Scientist: The target is tRNA (cytidine(56)-2'-O)-methyltransferase from Haloarcula marismortui.

Target sequence: MKDSPQVTVLRLGHRPGRDERMTTHVGLTARALGADKVVLANAARNQADTVIDITDRFGGPFDVASTEEPKRLIRDFEGRVVHLTMYGEPVQEVEADVREANTAEPLLVVVGAEKVPFEVYEHADWNVGVTNQPHSEVASLAVFLDRLFEGRELDREWENPDRVVVPQETGKRVVDPDEE

Starting minibinder: GEEEELRETFKELLAELFAVLRGHGQYEAVREVEEILEKYSDLGERAKKVFRLAWKVIRLNPGNPKLREELKAVLKKFHDLIEAIEDYLARQEN

This is the structural model for those sequences.
């Protein structure tokens, strides 16, 4: 979010033929719900390109990057690390501490596949569960980001869009901002 | 069979965990583990809830590097056990 330390989302892994929708939705969710950046696996280039295209068309700022070394990125991150996992502490029990830390430090939010290397748990400052029940990493990310930003992300205004959605009483209007 | 071996591994890791927790005066955490065991009988549920609890103990003790190091060593083994339980259950669905 603007005027606060950076929030970066990292998705661990990407299995071609298996993860395309999930990886794209992680990127789009991170963008739409107030994160500043998403880092995806190099194998997810098409998904990264989709998120970049959406950012160009509907505005930013939002950064998309890739990595071949996600564990090194986590280990070397200069800030605080949150790992979203159903084996973590309940989000409602730790969210205030995370929010307070993010007023002073950048945050890395790690999401990923079910078989997560132990190193990820070990390097996390918090292992956080959005419920203790199985569900999607996108749902975990969405609930976590909304709690982190306390709904302020829902009113975010976007910079340099090619297209603007104008809310109306009935239907909707999409306009080119360059034309006025 | 394999299920019995997984249950035996859990018992061994639990004994290691109790030794670490008791050795560092973490008696509330010991009681919480005992409550998990009393409430849940499923091996997978027990292992996952104990894993979650131990990470909480690590987080709440930033000033005790020895406790944190010893818990992480046991938790590495719990992590492997949880993966083995999940792999076993996946094979049973075939």
């Amino acid at each position: 979010m603007k005027d606060s330390p950076q929030v970066t989302v990292l998705r661990l892994g990407h299995r071609p033929g298996r993860d395309e929708r999930m990886t794209t939705h992680v990127g789009l969710t991170a963008r739409a719900l107030g994160a500043d950046k998403v880092v995806l696996a190099n194998a997810a280039r098409n998904q990264a390109d989709t998120v970049i295209d959406i950012t160009d068309r509907f505005g930013g700022p939002f950064d998309v990057a890739s990595t071949e070394e996600p564990k090194r990125l986590i280990r070397d991150f200069e800030g605080r690390v949150v790992h979203l996992t159903m084996y973590g502490e309940p989000v409602q029990e730790v969210e205030a501490d995370v929010r307070e830390a993010n007023t002073a430090e950048p945050l890395l939010v790690v999401v990923g596949a079910e078989k997560v290397p132990f190193e990820v748990y070990e390097h996390a400052d918090w292992n956080v569960g959005v419920t203790n029940q199985p569900h999607s990493e996108v749902a975990s990310l969405a609930v976590f980001l909304d709690r982190l930003f306390e709904g302020r992300e829902l009113d975010r205004e976007w910079e340099n869009p090619d297209r603007v959605v104008v809310p109306q009483e009935t239907g909707k209007r999409v306009v080119d901002p360059d034309e006025e | 069979g394999e299920e019995e071996e997984l249950r035996e591994t859990f018992k061994e890791l639990l004994a290691e965990l109790f030794a670490v927790l008791r050795g560092h005066g973490q008696y509330e955490a010991v009681r919480e583990v005992e409550e998990i065991l009393e409430k849940y009988s499923d091996l997978g549920e027990r292992a996952k809830k104990v894993f979650r609890l131990a990470w909480k103990v690590i987080r709440l003790n930033p000033g005790n590097p020895k406790l944190r190091e010893e818990l992480k060593a046991v938790l590495k083994k719990f992590h492997d056990l949880i993966e083995a339980i999940e792999d076993y259950l996946a094979r049973q669905e075939n």

All structures, and all verdicts on whether a mutation strengthens, weakens or preserves binding, are computed rather than measured.

Does the binder mutation F51I cost us anything in binding?

Colleague: No, predicted binding holds. Phe51 rests against the target's Tyr87 and Tyr121, while isoleucine only grazes Tyr87, and some contacts elsewhere disappear. The contacts don't explain why these losses are tolerated. The start remains the running best.

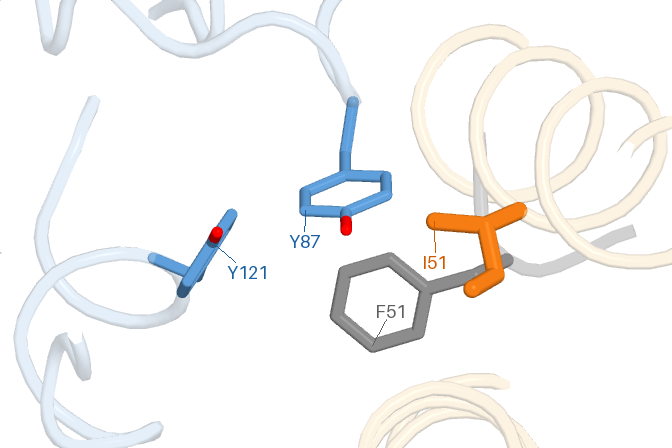
F51I beside target Tyr87 and Tyr121, with the old side chain gray, the new one orange and target residues blue. Throughout, dashed lines are the polar contacts of just the one model drawn; some don't hold up in repeat predictions, and the text doesn't count them.

Scientist: Does K48G make this a better or a worse binder?

Colleague: A far better one, by prediction. Lys48, on binder helix 3, lies against the target's loop residue Tyr87. Glycine hardly reaches it, and binder Arg52 gains a hydrogen bond to target Asn132. Perhaps the long, charged lysine crowds that loop. This mutant becomes the running best.

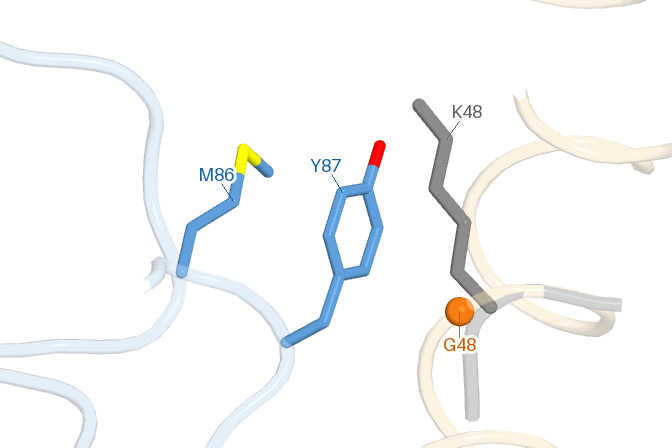
K48G beside target Met86 and Tyr87.

Scientist: What's the effect of K56E on binding?

Colleague: Negative, and strongly so in the prediction. Lys56 sits against the target's Glu89, whereas the mutant has no reliable docked position. Placing one negative charge beside another probably causes repulsion.

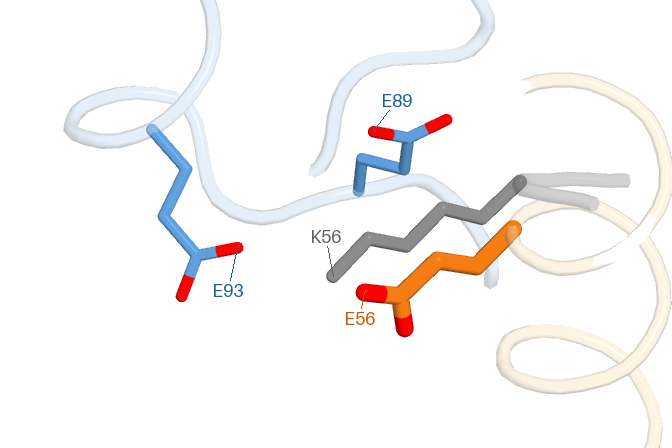
K56E with target Glu89 and Glu93.

Scientist: After E83Q, how well does this binder bind?

Colleague: Less well than before, the model suggests. Glu83, on helix 4, only brushes the target's Lys115 and Val116. Glutamine hydrogen-bonds to the Val116 backbone, but binder Arg52 loses its bond to target Asn132. A new hydrogen bond need not bring a net gain.

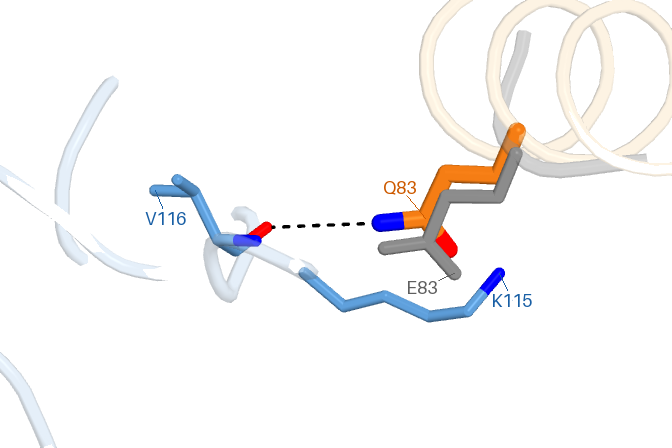
E83Q near target Lys115 and Val116.

Scientist: Is binding worse or better with R52A?

Colleague: Better, as predicted here. Arg52 lies along the target's Tyr87, Gly88 and Glu89 and bonds to Asn132. Alanine keeps only the Gly88 contact, while binder Glu86 settles against target Tyr87. A small side chain may let the helix sit more comfortably against this loop. R52A joins K48G in the running best.

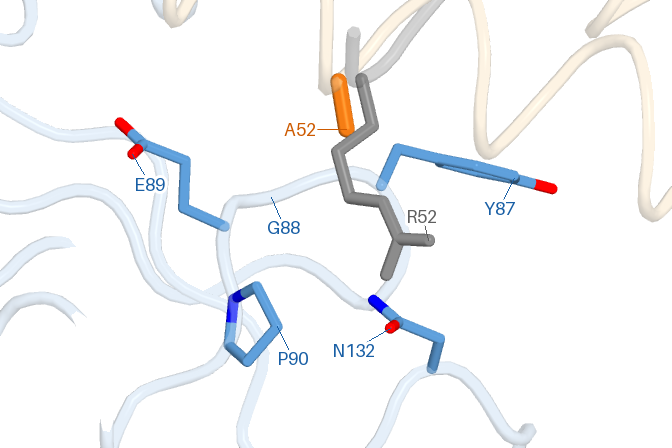
R52A with target Tyr87, Gly88, Glu89, Pro90 and Asn132.

Scientist: Does E83N cost us any binding?

Colleague: No cost is predicted. Asparagine, like glutamate, only skims the target's Lys115. Binder Glu45 gains a hydrogen bond to target Gln133, and packing on target Tyr87 shifts from binder Glu86 to Ala52. These changes may balance out, and Glu83 stays.

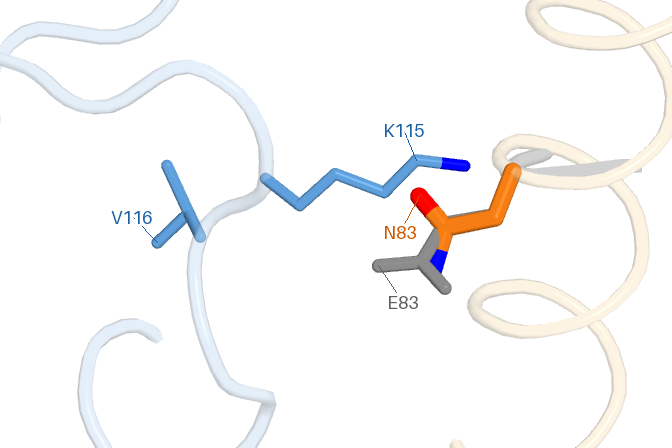
E83N near target Lys115 and Val116.

Scientist: Would you rate the W55D mutant a better or a worse binder?

Colleague: A far worse binder, computationally. Trp55, on helix 3, covers the target's helical residues Phe118, Tyr121 and Glu122. With aspartate, no convincing complex forms. It probably both strips away a broad nonpolar surface and brings a negative charge close to Glu122.

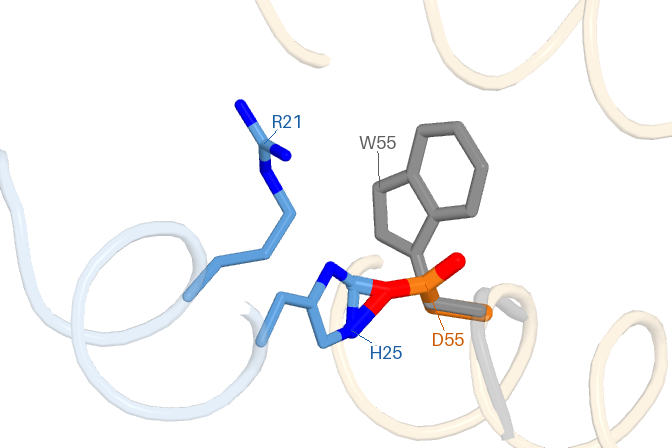
W55D, with the old binder laid onto the new pose and target Arg21 and His25 drawn.

Scientist: In brief, what's the effect of R59M?

Colleague: Sharply negative for predicted binding. Arg59 forms salt bridges with the target's Glu89 and Asp97 and leans on Trp126. With methionine, the binder's placement becomes uncertain. Methionine is long but neutral, so the positive charge seems to matter.

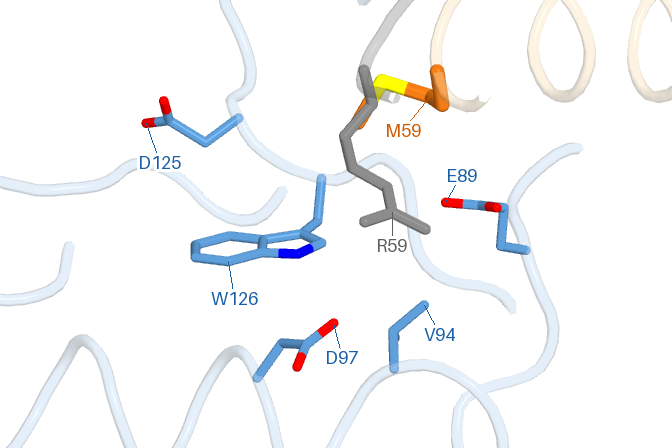
R59M among target Glu89, Val94, Asp97, Asp125 and Trp126.

Scientist: How well does it bind after G44H?

Colleague: Slightly better than before, by prediction. Gly44 has no lasting contact with the target, while histidine reaches from helix 3 to the target's Met86 and Tyr87 and hydrogen-bonds to the latter. That plausibly extends the interface, and G44H is carried into the running best.

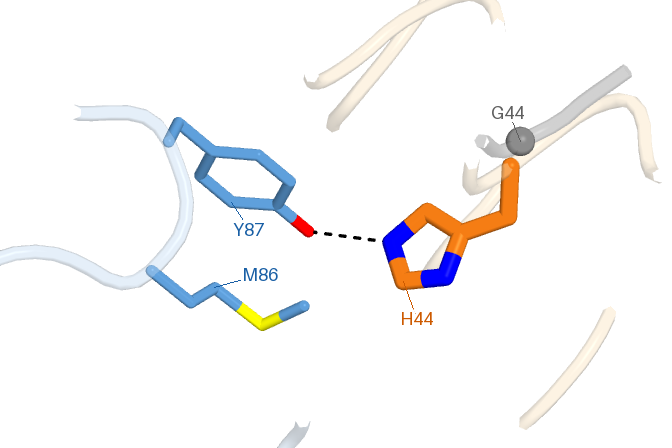
G44H beside target Met86 and Tyr87.

Scientist: Is binding worse or better with H44R?

Colleague: Neither; modelled binding is about unchanged. Arginine gives up histidine's packing and hydrogen bond and only grazes the target's Tyr87, so those particular contacts appear to be worth little. His44 stays.

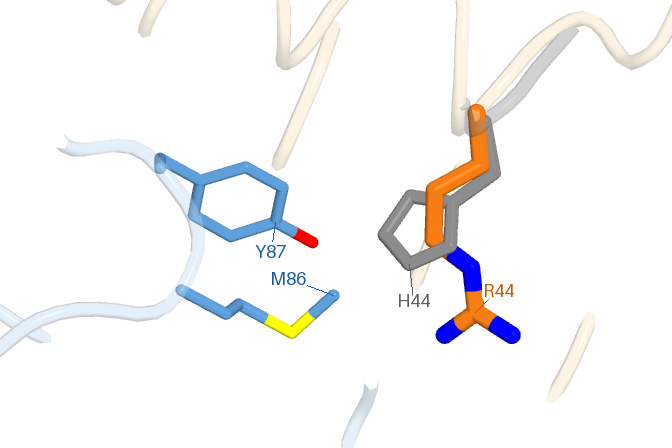
H44R beside target Met86 and Tyr87.

Scientist: Does G48A cost us anything?

Colleague: No, binding is expected to hold. Alanine's methyl group meets the target's Tyr87, which glycine scarcely reaches, while binder His44 stops packing on that ring. There seems to be room for a small side chain, though the running best keeps glycine.

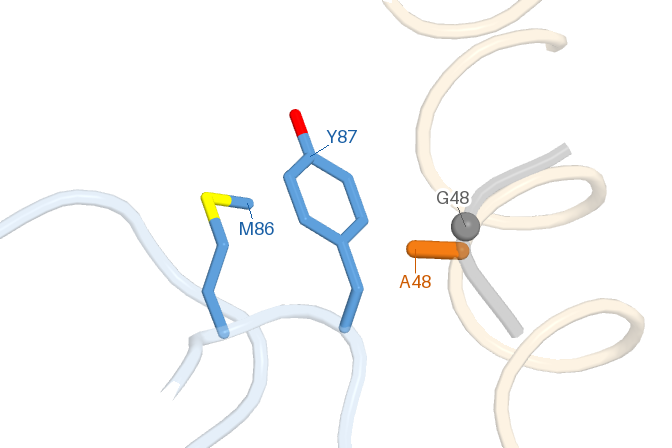
G48A beside target Met86 and Tyr87.

Scientist: Does A52R turn this into a better or a worse binder?

Colleague: A worse one, the prediction says. Arginine keeps the contact with target Gly88 and restores the bond to Asn132, but binder His44 and Glu86 both lose their packing on target Tyr87. Again, bulk here seems to disturb the fit around that loop.

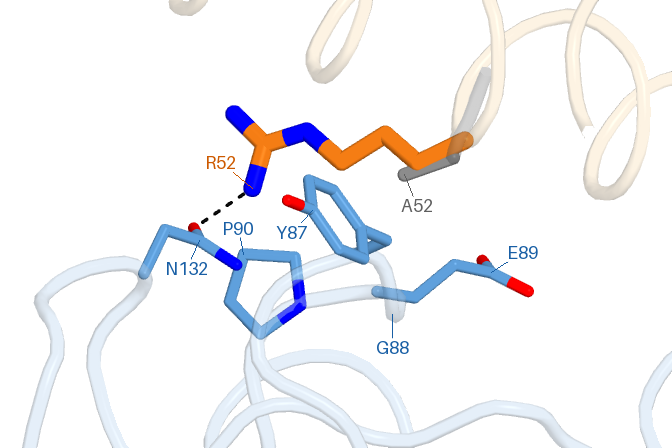
A52R with target Tyr87, Gly88, Glu89, Pro90 and Asn132.

Scientist: What's the effect of I82W?

Colleague: Negative, by a large computed margin. Ile82, on helix 4, touches the target's Tyr87. Tryptophan adds a hydrogen bond to it and reaches Met86, but binder His44 loses its bond and packing with Tyr87, and binder Glu86 loses its packing too. The large ring probably displaces its neighbours.

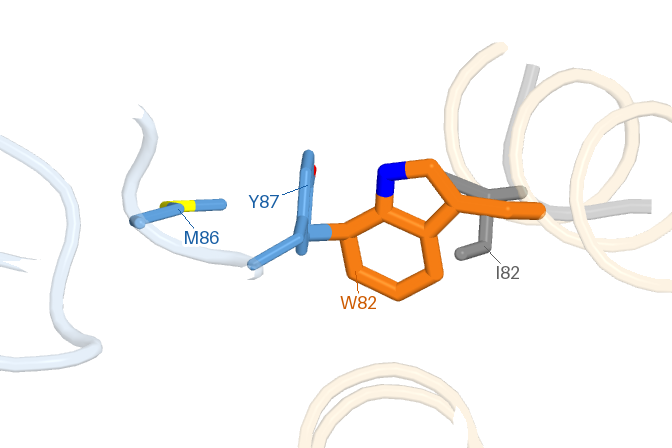
I82W beside target Met86 and Tyr87.

Scientist: After F51Y, how well does this binder bind?

Colleague: About as well as before, in the model. Either ring rests on the target's Tyr87 and Tyr121, so the hydroxyl seems to be accommodated. Gains elsewhere, including a bond from binder His79 to the backbone of target Phe118, bring no clear benefit. Phe51 stays.

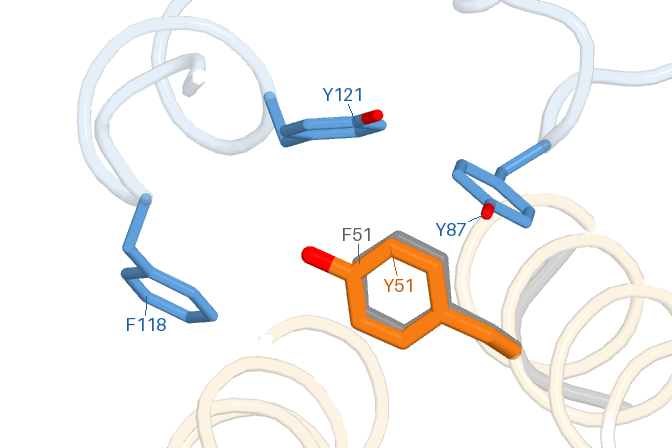
F51Y among target Tyr87, Phe118 and Tyr121.

Scientist: Is binding worse or better with H44L?

Colleague: Neither, by prediction. Leucine still lies against the target's Tyr87, without the hydrogen bond or the Met86 contact. Together with the arginine mutant, this suggests a tolerant position. His44 is retained.

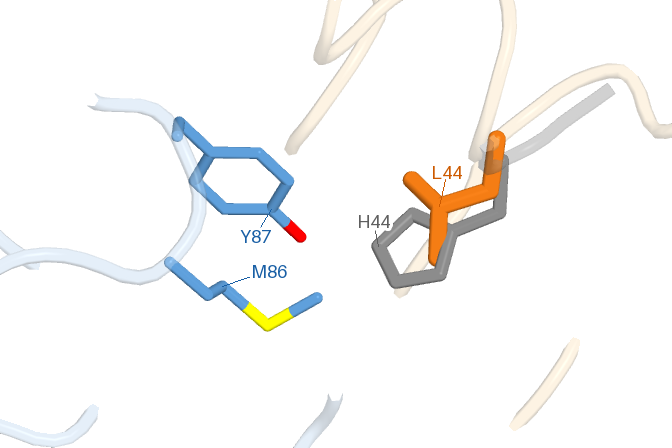
H44L beside target Met86 and Tyr87.

Scientist: Does L75M cost us anything in binding?

Colleague: Yes, predicted binding drops. Both side chains reach from helix 4 to the target's Phe118, and binder Phe51 now touches that ring too. The contacts don't explain the drop, though flexible methionine may be costlier to hold in place.

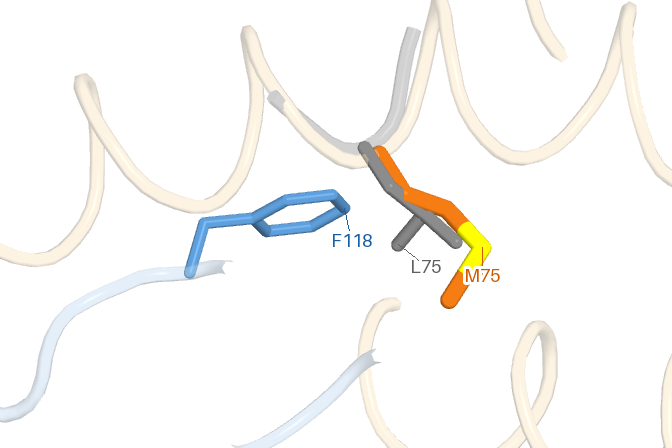
L75M beside target Phe118.

Scientist: Is the W55N mutant a better or a worse binder?

Colleague: A worse binder, as modelled. Tryptophan's broad contact with the target's Phe118, Tyr121 and Glu122 gives way to a faint touch on Tyr121 and Asn127. As with aspartate, a small polar group apparently cannot stand in for the large ring.

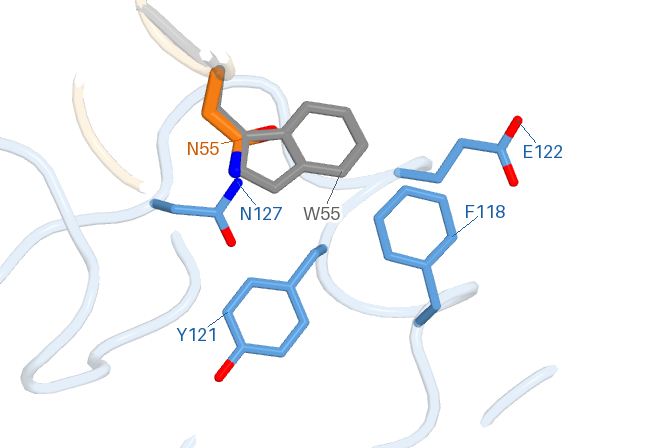
W55N with target Phe118, Tyr121, Glu122 and Asn127.

Scientist: What does L75W do to binding?

Colleague: Weakens it, in the prediction. Leucine contacts only the target's Phe118, while tryptophan also covers Tyr121 and Glu122. Binder Trp55 then leaves Phe118 and Tyr121 for the target's Glu89 and Asp125. The two tryptophans appear to compete for one patch.

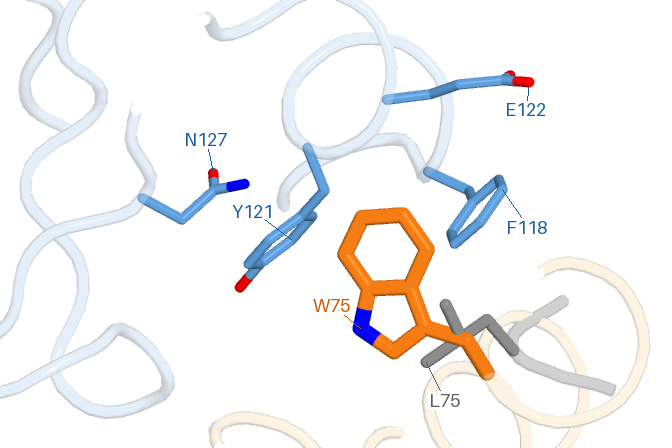
L75W with target Phe118, Tyr121, Glu122 and Asn127.

Scientist: How well does it bind after I82V?

Colleague: It is expected to bind about as well as before. Valine preserves isoleucine's contact with the target's Tyr87, so a compact branched side chain seems sufficient. Ile82 stays.

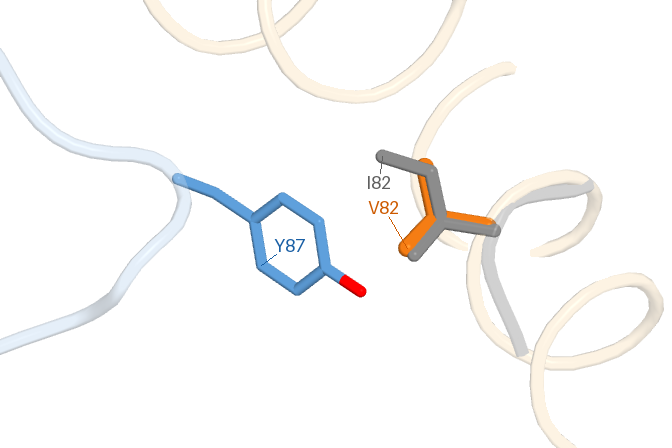
I82V beside target Tyr87.

Scientist: Which design is best overall?

Colleague: The one carrying G44H, K48G and R52A. It is predicted to bind far better than the start, with a confidently modelled interface.

Final sequence: GEEEELRETFKELLAELFAVLRGHGQYEAVREVEEILEKYSDLHERAGKVFALAWKVIRLNPGNPKLREELKAVLKKFHDLIEAIEDYLARQEN

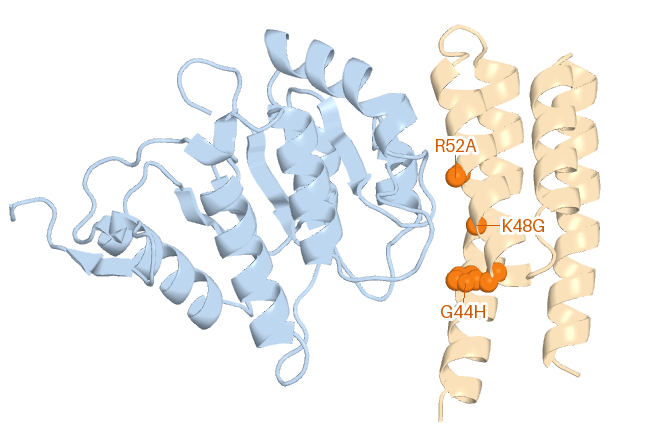
The final complex, with the target pale blue, the binder pale orange and side chains that differ from the start as orange spheres.

Scientist: What does this target want from a binder?

Colleague: The predictions favor binder helices 3 and 4 meeting three neighbouring patches. Over the target's Phe118 and Tyr121, they favor the large ring of binder Trp55, with leucine beside it at 75. Facing the target's acidic Glu89, they favor the positive charges of binder Lys56 and Arg59. Against the target's Tyr87 and Gly88 loop, they favor small residues, glycine or alanine at binder position 48 and alanine at 52, plus isoleucine or valine at 82.

Histidine at 44 adds a little, with arginine and leucine comparable, and 51 accepts phenylalanine, tyrosine or isoleucine. Binder His79 and Glu86 supply modelled hydrogen bonds, and Lys72 and Asp87 salt bridges, but no mutant tests them.

The predictions disfavor long, charged side chains at 48 and 52, small polar ones at 55, an acid at 56 and loss of charge at 59. They also count against methionine at 75, glutamine at 83 and tryptophan at 75 or 82, where the added contacts seem to come at a neighbour's expense.